# Edits to a minibinder against a VapC family toxin

The target was a type II toxin-antitoxin system VapC family toxin from a Chloroflexia bacterium.

Target sequence: MIRTYLDSGVLIAGSRGTPAAVRSVFDLVPDPGRELVSSAFVRLEVLPKAVHHRRLGEVEFYRWVFARVVAWASLDAALVERAEREALDHGLSATDALHVASAIALGAAELVTTERPTKPIHRATGVAVVAL

Starting binder sequence: SEEELDAELTPEDKKLKEELRKYLEKAVEAAEKLKEKVKNGEKFDPQDVKDAKEYIKIFKEKAEKVNHKELKKFADRALPYLEDLLKRLLAANQ

Here is the predicted structure of the unmutated complex.
């Protein structure tokens, strides 16, 4: 059982990415060797926009993913402080830092991202960052 | 709200939405059993193969009936994945 955190880009790729990206995400979500974890930040990033733009297909996909999540990180002051440290240490954007901090707080073994390996999120050391 | 989006569906599409999620999950659960057999080098239980095929078939039938454009996008994403997944699993465990 591998604890797996998916960044928001992975969820978006599964909802409206290329056929290859959609397949990769669909292979990850129900994988019996993985245990999905997520954060209030991921939910905030993807769900309200999809609802606002009336994208029922995306909403149904996100509902399916979220129903399989076994643990959720709160977006609280402690998480933001951890994210700030990750941003300082590794030159991460606020968004990347919040994902990294959430994954670490949840004890995730891997953080899956759509970001190519040359991108800043891969500088994080507290969790194994894996390109989709 | 999400409830307002759901309320705008016809009764037929609302029912289809629920059935698509149900049979997606059933198909995935059946495929997970096959994945375990492939990982362990074990032969498939014929009933698990039959179940996976049946659930994917039902999902496809429901997907073909969807009229709502956005709901059809969800079905059109999931169906090719389900069909390809079963094909890959059957090929991997000869």
């Amino acid at each position: 059982m591998i604890r797996t955190y998916l960044d928001s880009g992975v969820l978006i790729a599964g909802s409206r990415g290329t056929p290859a990206a959609v397949r990769s995400v669909f292979d990850l979500v129900p994988d019996p060797g993985r245990e999905l974890v997520s954060s209030a930040f991921v939910r905030l990033e993807v769900l309200p926009k999809a609802v606002h733009h009336r994208r029922l297909g995306e909403v149904e996909f996100y509902r399916w993913v979220f129903a399989r999540v076994v643990a959720w990180a709160s977006l609280d002051a402690a998480l933001v402080e951890r994210a700030e440290r990750e941003a300082l240490d590794h030159g991460l954007s606020a968004t990347d830092a919040l994902h990294v901090a959430s994954a670490i707080a949840l004890g995730a073994a891997e953080l899956v991202t759509t970001e190519r390996p040359t991108k800043p999120i891969h500088r994080a050391t507290g969790v194994a960052v894996v390109a989709l | 709200s999400e409830e307002e989006l759901d309320a705008e569906l016809t009764p037929e599409d609302k029912k289809l939405k629920e059935e698509l999620r149900k049979y997606l999950e059933k198909a995935v659960e059946a495929a997970e059993k096959l994945k375990e057999k492939v990982k362990n080098g074990e032969k498939f239980d014929p009933q698990d193969v039959k179940d996976a095929k049946e659930y994917i078939k039902i999902f496809k039938e429901k997907a073909e009936k969807v009229n709502h454009k956005e709901l059809k996008k969800f079905a059109d994403r999931a169906l090719p994945y389900l069909e390809d997944l079963l094909k890959r699993l059957l090929a991997a465990n000869q």

All structures and outcomes reported here are computational predictions, and none has been tested experimentally.

## Tyr81→Phe

The predicted effect of Tyr81→Phe on affinity was negligible, and the starting design remained the parent. In binder helix 4, Tyr81 lay against target Phe26 and Asp27 and hydrogen-bonded to the Phe26 backbone. Phenylalanine lost that bond but kept the packing, suggesting that the ring mattered more than the hydroxyl.

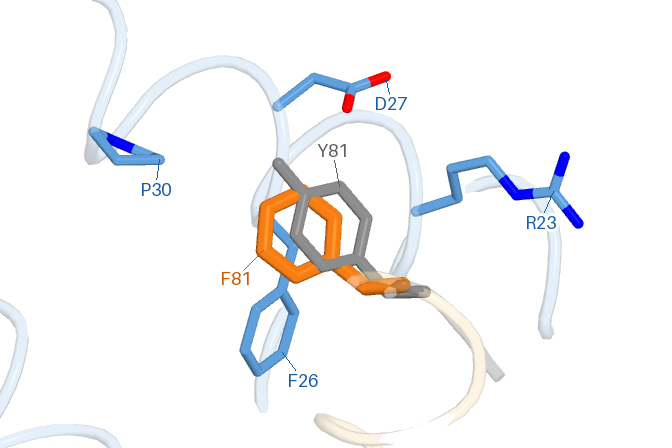
Tyr81→Phe near target Arg23, Phe26, Asp27 and Pro30, with the old side chain in gray, the new one in orange and target residues in blue. These views use one predicted model apiece and draw its polar contacts as dashes; the text counts only contacts that most of the models share.

## Leu24→Asn

The verdict on Leu24→Asn was greatly reduced predicted binding, and the edit was discarded. Leu24, in binder helix 2, rested against target Trp64, which asparagine hardly reached. Binder Ala78 also lost target Phe26, and the salt bridge from binder Asp6 to target Arg63 disappeared. A polar amide was probably a poor substitute for leucine against the broad indole ring.

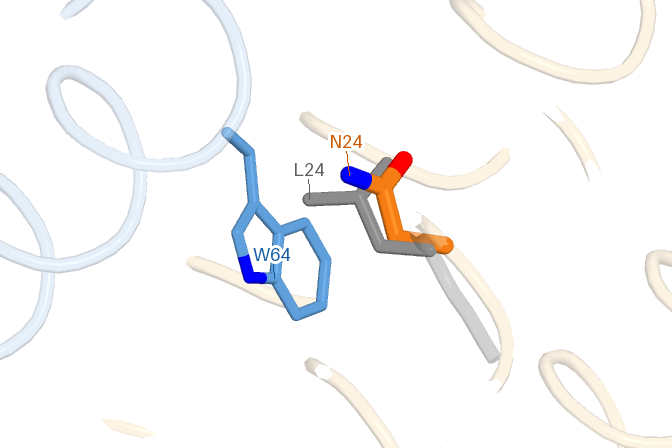
Leu24→Asn beside target Trp64, with the old binder superimposed on the new pose.

## Phe74→Met

With Phe74→Met, the binder was expected to grip the target about as tightly as the parent, which was retained. Phe74, in binder helix 4, covered target Gly57, Glu60 and Phe61. Methionine reached only Gly57 and Glu60, so a flexible nonpolar chain appeared sufficient even without the aromatic pairing.

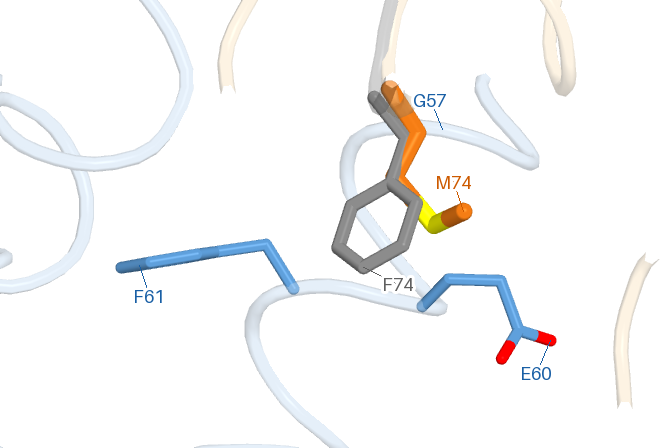
Phe74→Met with target Gly57, Glu60 and Phe61.

## Phe74→Gln

Following Phe74→Gln, the complex was predicted to be less stable, and the edit was dropped. Glutamine touched only Gly57 of the target, and the backbone hydrogen bond between that glycine and binder Glu70 was lost. Because the similarly sized methionine was tolerated, polarity was the likely cause.

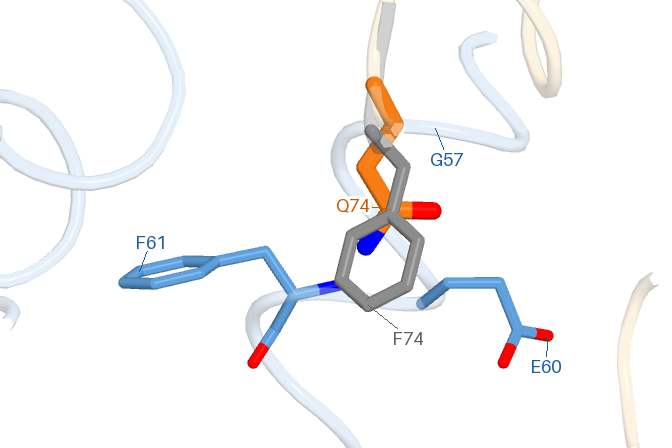
Phe74→Gln with target Gly57, Glu60 and Phe61.

## Lys22→Glu/Lys73→Met

Lys22→Glu/Lys73→Met made no appreciable change to modelled engagement of the target, and neither edit was kept. These positions, in binder helices 2 and 4 respectively, had no persistent target contact before or after. This probably explained why a charge could be reversed at one and removed at the other.

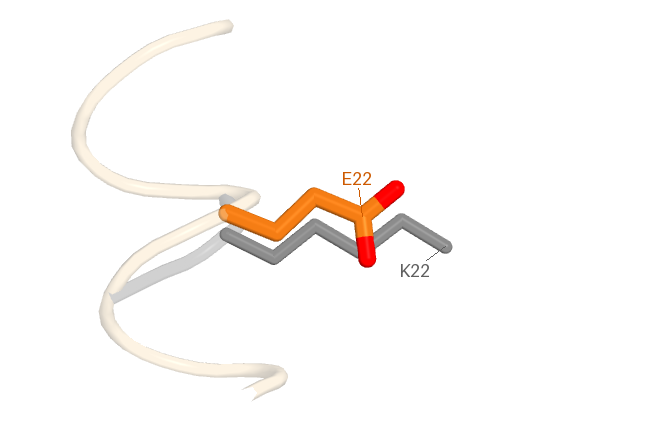
Lys22→Glu, with no target residue near enough to be drawn.

## Asp6→Glu

When Asp6→Glu was assessed, the variant was predicted to perform like the parent and did not replace it. Asp6, in binder helix 1, formed a salt bridge with target Arg63 while lying near the like-charged target Glu60. Glutamate stayed near Glu60 and lost the bridge, which therefore seemed dispensable.

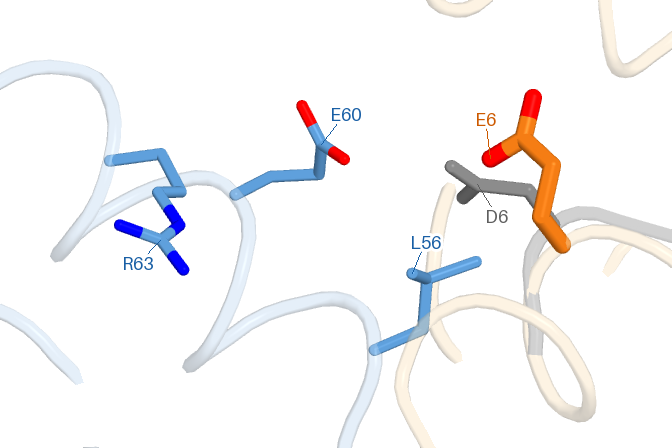
Asp6→Glu among target Leu56, Glu60 and Arg63.

## Glu36→Phe

Essentially no effect on affinity was expected from Glu36→Phe, and the parent was unchanged. Neither side chain at this position in binder helix 2 made lasting contact with the target, so the added ring apparently found no surface to bury.

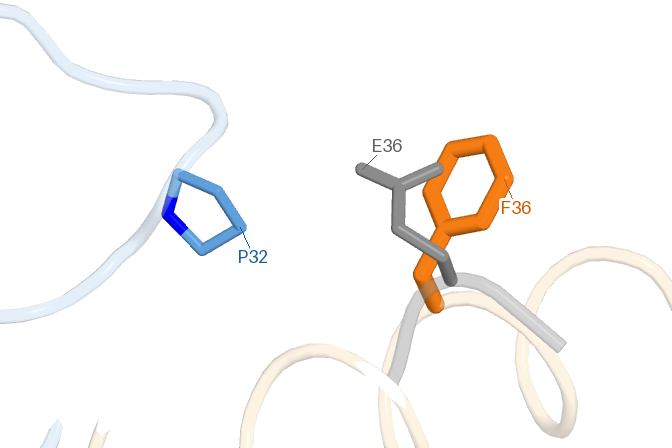
Glu36→Phe and target Pro32.

## Glu8→Lys

For Glu8→Lys, the verdict was about the same predicted binding, and the edit was not adopted. In binder helix 1, a salt bridge with target Arg54 gave way to two neighboring positive charges. Binder Glu2 meanwhile gained a bridge to target Arg43 and contact with target Leu47, which may have offset the loss.

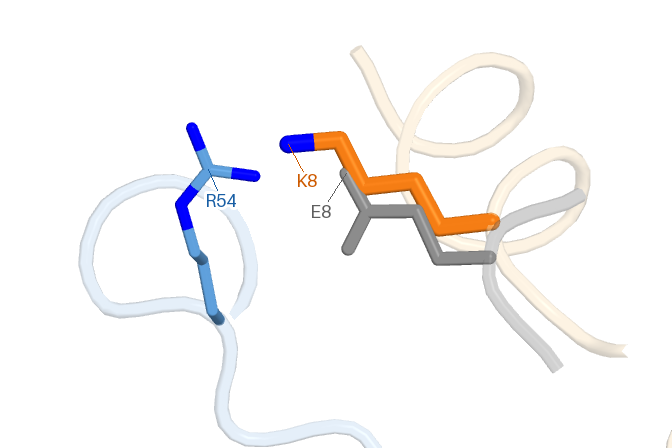
Glu8→Lys beside target Arg54.

## Arg88→Met

Once Arg88→Met was made, the modelled grip on the target was about as tight as the parent's, and the parent stayed in place. Arg88, in binder helix 4, formed a salt bridge with target Asp27 but also lay against the positive target Arg23. Methionine lost the bridge and only grazed Arg23, so the lost attraction and relieved repulsion may have cancelled.

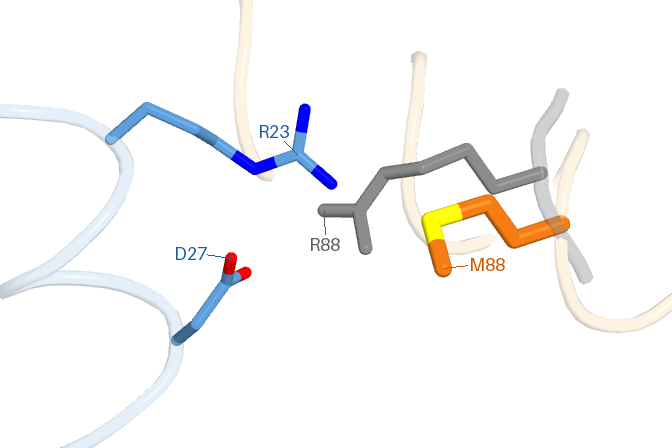
Arg88→Met with target Arg23 and Asp27.

## Lys17→Arg/Tyr81→Phe

Following Lys17→Arg/Tyr81→Phe, the complex was predicted to be more stable, and this variant became the parent. In binder helix 2, Arg17 kept the lysine's packing and salt bridge with target Glu60, and remained near the like-charged target Arg63. Phe81 again gave up the backbone hydrogen bond, but this time reached target Pro30 as well as Phe26 and Asp27. Elsewhere, binder Glu2 gained a bridge to target Arg43.

Tyr81→Phe alone had been neutral, which pointed to Arg17 or to the combination. Lys17→Arg was never tested alone, and its unchanged contacts did not explain the gain.

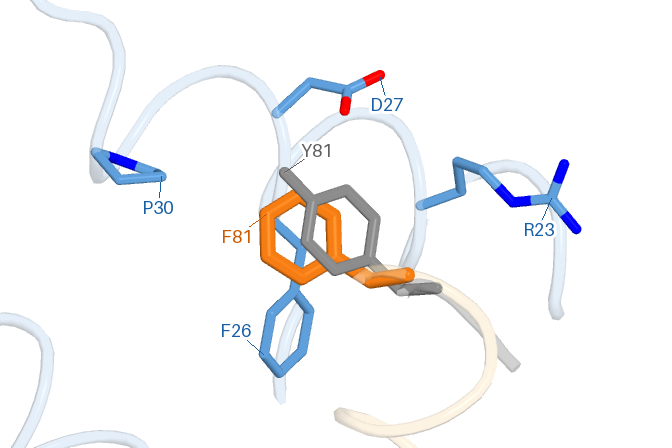
Tyr81→Phe in the doubly edited variant, with target Arg23, Phe26, Asp27 and Pro30.

## Glu32→Asn

The outcome of Glu32→Asn was an improvement in predicted engagement of the target, and the edit was carried forward in a new parent. Glu32, in binder helix 2, had touched target Pro32 and formed a salt bridge with target Arg68. Asparagine gave up the bridge, kept the proline contact and hydrogen-bonded to the backbone of target Pro30. The short amide plausibly suited this loop because it could donate a hydrogen bond to a backbone carbonyl, which a carboxylate cannot. Binder Leu5 also gained contact with target Val59.

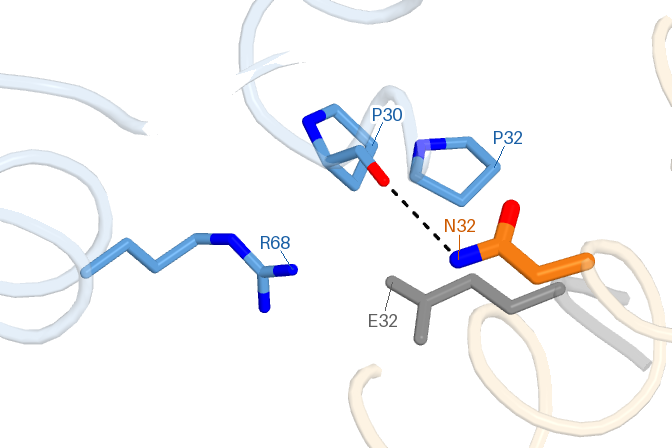
Glu32→Asn with target Pro30, Pro32 and Arg68.

## His68→Asn

On assessment, the His68→Asn variant matched the parent in predicted binding and was set aside. His68, in a binder loop, leaned on target Leu56, whereas the smaller asparagine scarcely touched it. The contact appeared to contribute little, perhaps because other binder residues also covered Leu56.

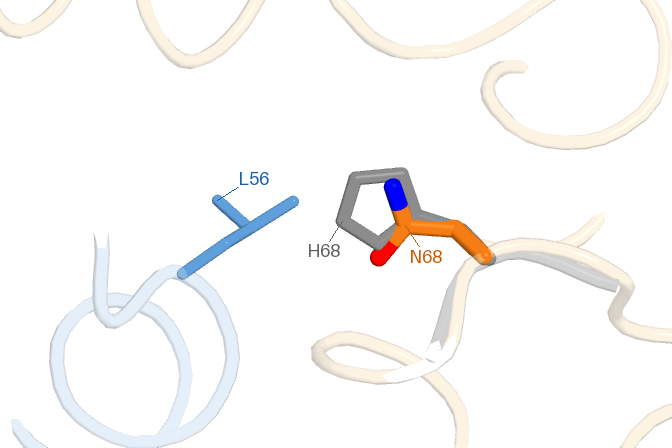
His68→Asn beside target Leu56.

## Leu5→Ser/Glu70→Tyr

The effect of Leu5→Ser/Glu70→Tyr on predicted affinity was strongly detrimental, and both edits were rejected. Leu5, in binder helix 1, had nestled against target Arg54, Leu56 and Val59, while serine made no sustained contact. In binder helix 4, Tyr70 kept the glutamate's contacts with target Arg55 and Leu56, still hydrogen-bonded to target Gly57 through its own backbone, and added target Arg54. Binder Glu2 lost its bridge to target Arg63. Loss of the leucine's nonpolar packing was a plausible cause, but neither edit was isolated.

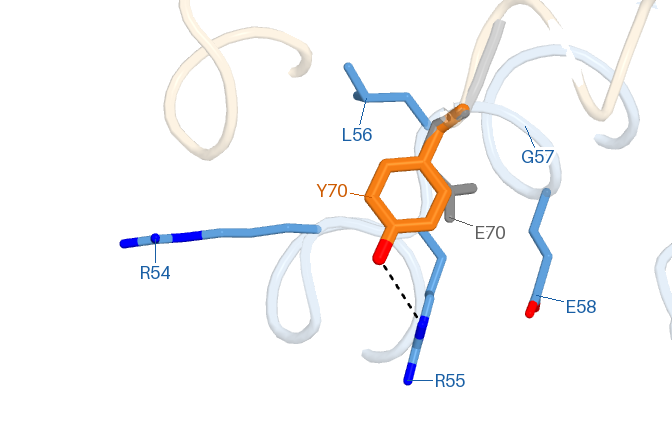
Glu70→Tyr with target Arg54, Arg55, Leu56, Gly57 and Glu58.

## Asp6→Ile

The verdict on Asp6→Ile was little change in predicted binding, so the parent was kept. Isoleucine removed the salt bridge from binder helix 1 to target Arg63 and only brushed target Leu56. Together with Asp6→Glu, this suggested that the position needed neither that bridge nor a negative charge.

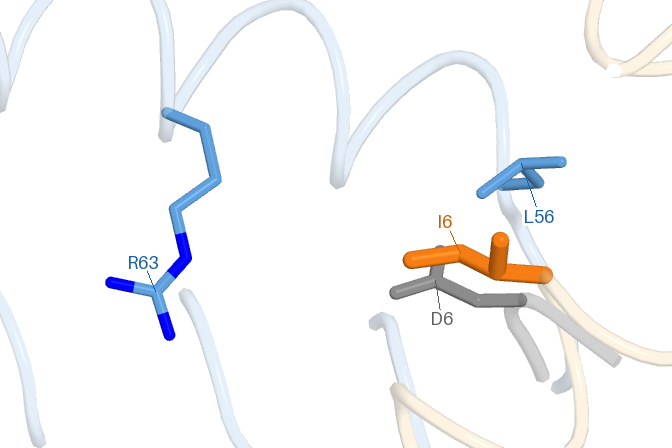
Asp6→Ile with target Leu56 and Arg63.

## Glu8→Gly/Arg77→Ile

With Glu8→Gly/Arg77→Ile, the binder was expected to hold the target far more loosely than the parent did, and the variant was discarded. Arg77, in binder helix 4, had hydrogen-bonded to the backbones of target Ser15 and Gly57 and lain along Ser15, Val22 and Phe26. The shorter, nonpolar isoleucine retained only Phe26. Gly8 lost the salt bridge to target Arg54.

Since Glu8→Lys had broken that bridge without penalty, loss of the arginine was the likelier cause. However, glycine could also have destabilized binder helix 1, and the two edits were not separated.

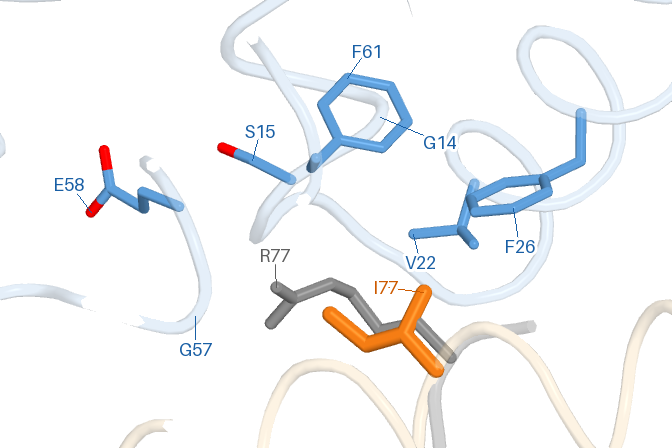
Arg77→Ile with target residues including Ser15, Val22, Phe26 and Gly57.

## Glu2→Trp

Following Glu2→Trp, the modelled complex was less stable, and the edit was not kept. Glu2, at the start of binder helix 1, had formed salt bridges with target Arg43 and Arg63. Tryptophan instead settled against target Val51 and Val59. The bridges from binder Asp6 to target Arg63 and from binder Arg21 to target Glu60 also disappeared. The new nonpolar contacts apparently did not compensate for the lost charge pairing.

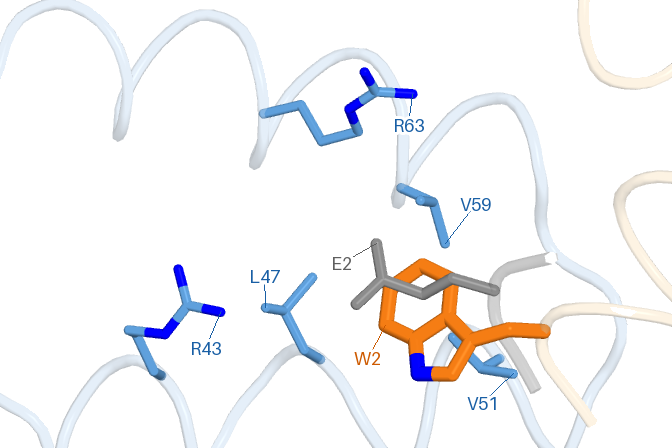
Glu2→Trp with target Arg43, Leu47, Val51, Val59 and Arg63.

## The final design

The best design carried Lys17→Arg/Glu32→Asn/Tyr81→Phe. It was predicted to bind far better than the starting design, and its interface was modelled with confidence.

Final binder sequence: SEEELDAELTPEDKKLREELRKYLEKAVEAANKLKEKVKNGEKFDPQDVKDAKEYIKIFKEKAEKVNHKELKKFADRALPFLEDLLKRLLAANQ

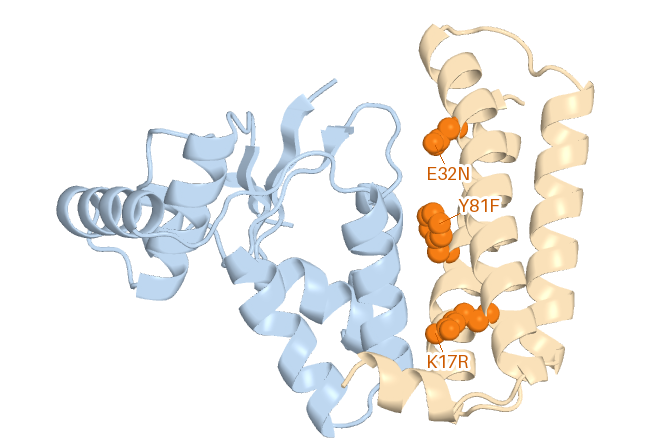
The final complex, with the target in pale blue, the binder in pale orange and the side chains that differ from the start as orange spheres.

## What the predictions favored against this target

The predictions favored nonpolar side chains at the center of the interface: leucine at binder position 24 against target Trp64, and phenylalanine or methionine at position 74 over target Gly57 and Glu60. They also favored keeping binder Leu5 against the target's Leu56 and Val59, and binder Arg77 reaching the target backbone at Ser15 and Gly57, although the evidence for both came from paired edits.

Among polar contacts, glutamate was preferred to tryptophan at binder position 2, facing target Arg43 and Arg63, and asparagine to glutamate at position 32, beside the target's Pro30 loop. Binder Arg17, at target Glu60, and Phe81, at target Phe26, were favored as a pair. Binder positions 6, 8, 68 and 88 each tolerated losing a contact, and edits at 22, 36 and 73 made little difference.

The changes to avoid were polar amides at binder positions 24 and 74, a bulky uncharged ring at position 2 and, less certainly, shorter side chains at positions 5 and 77.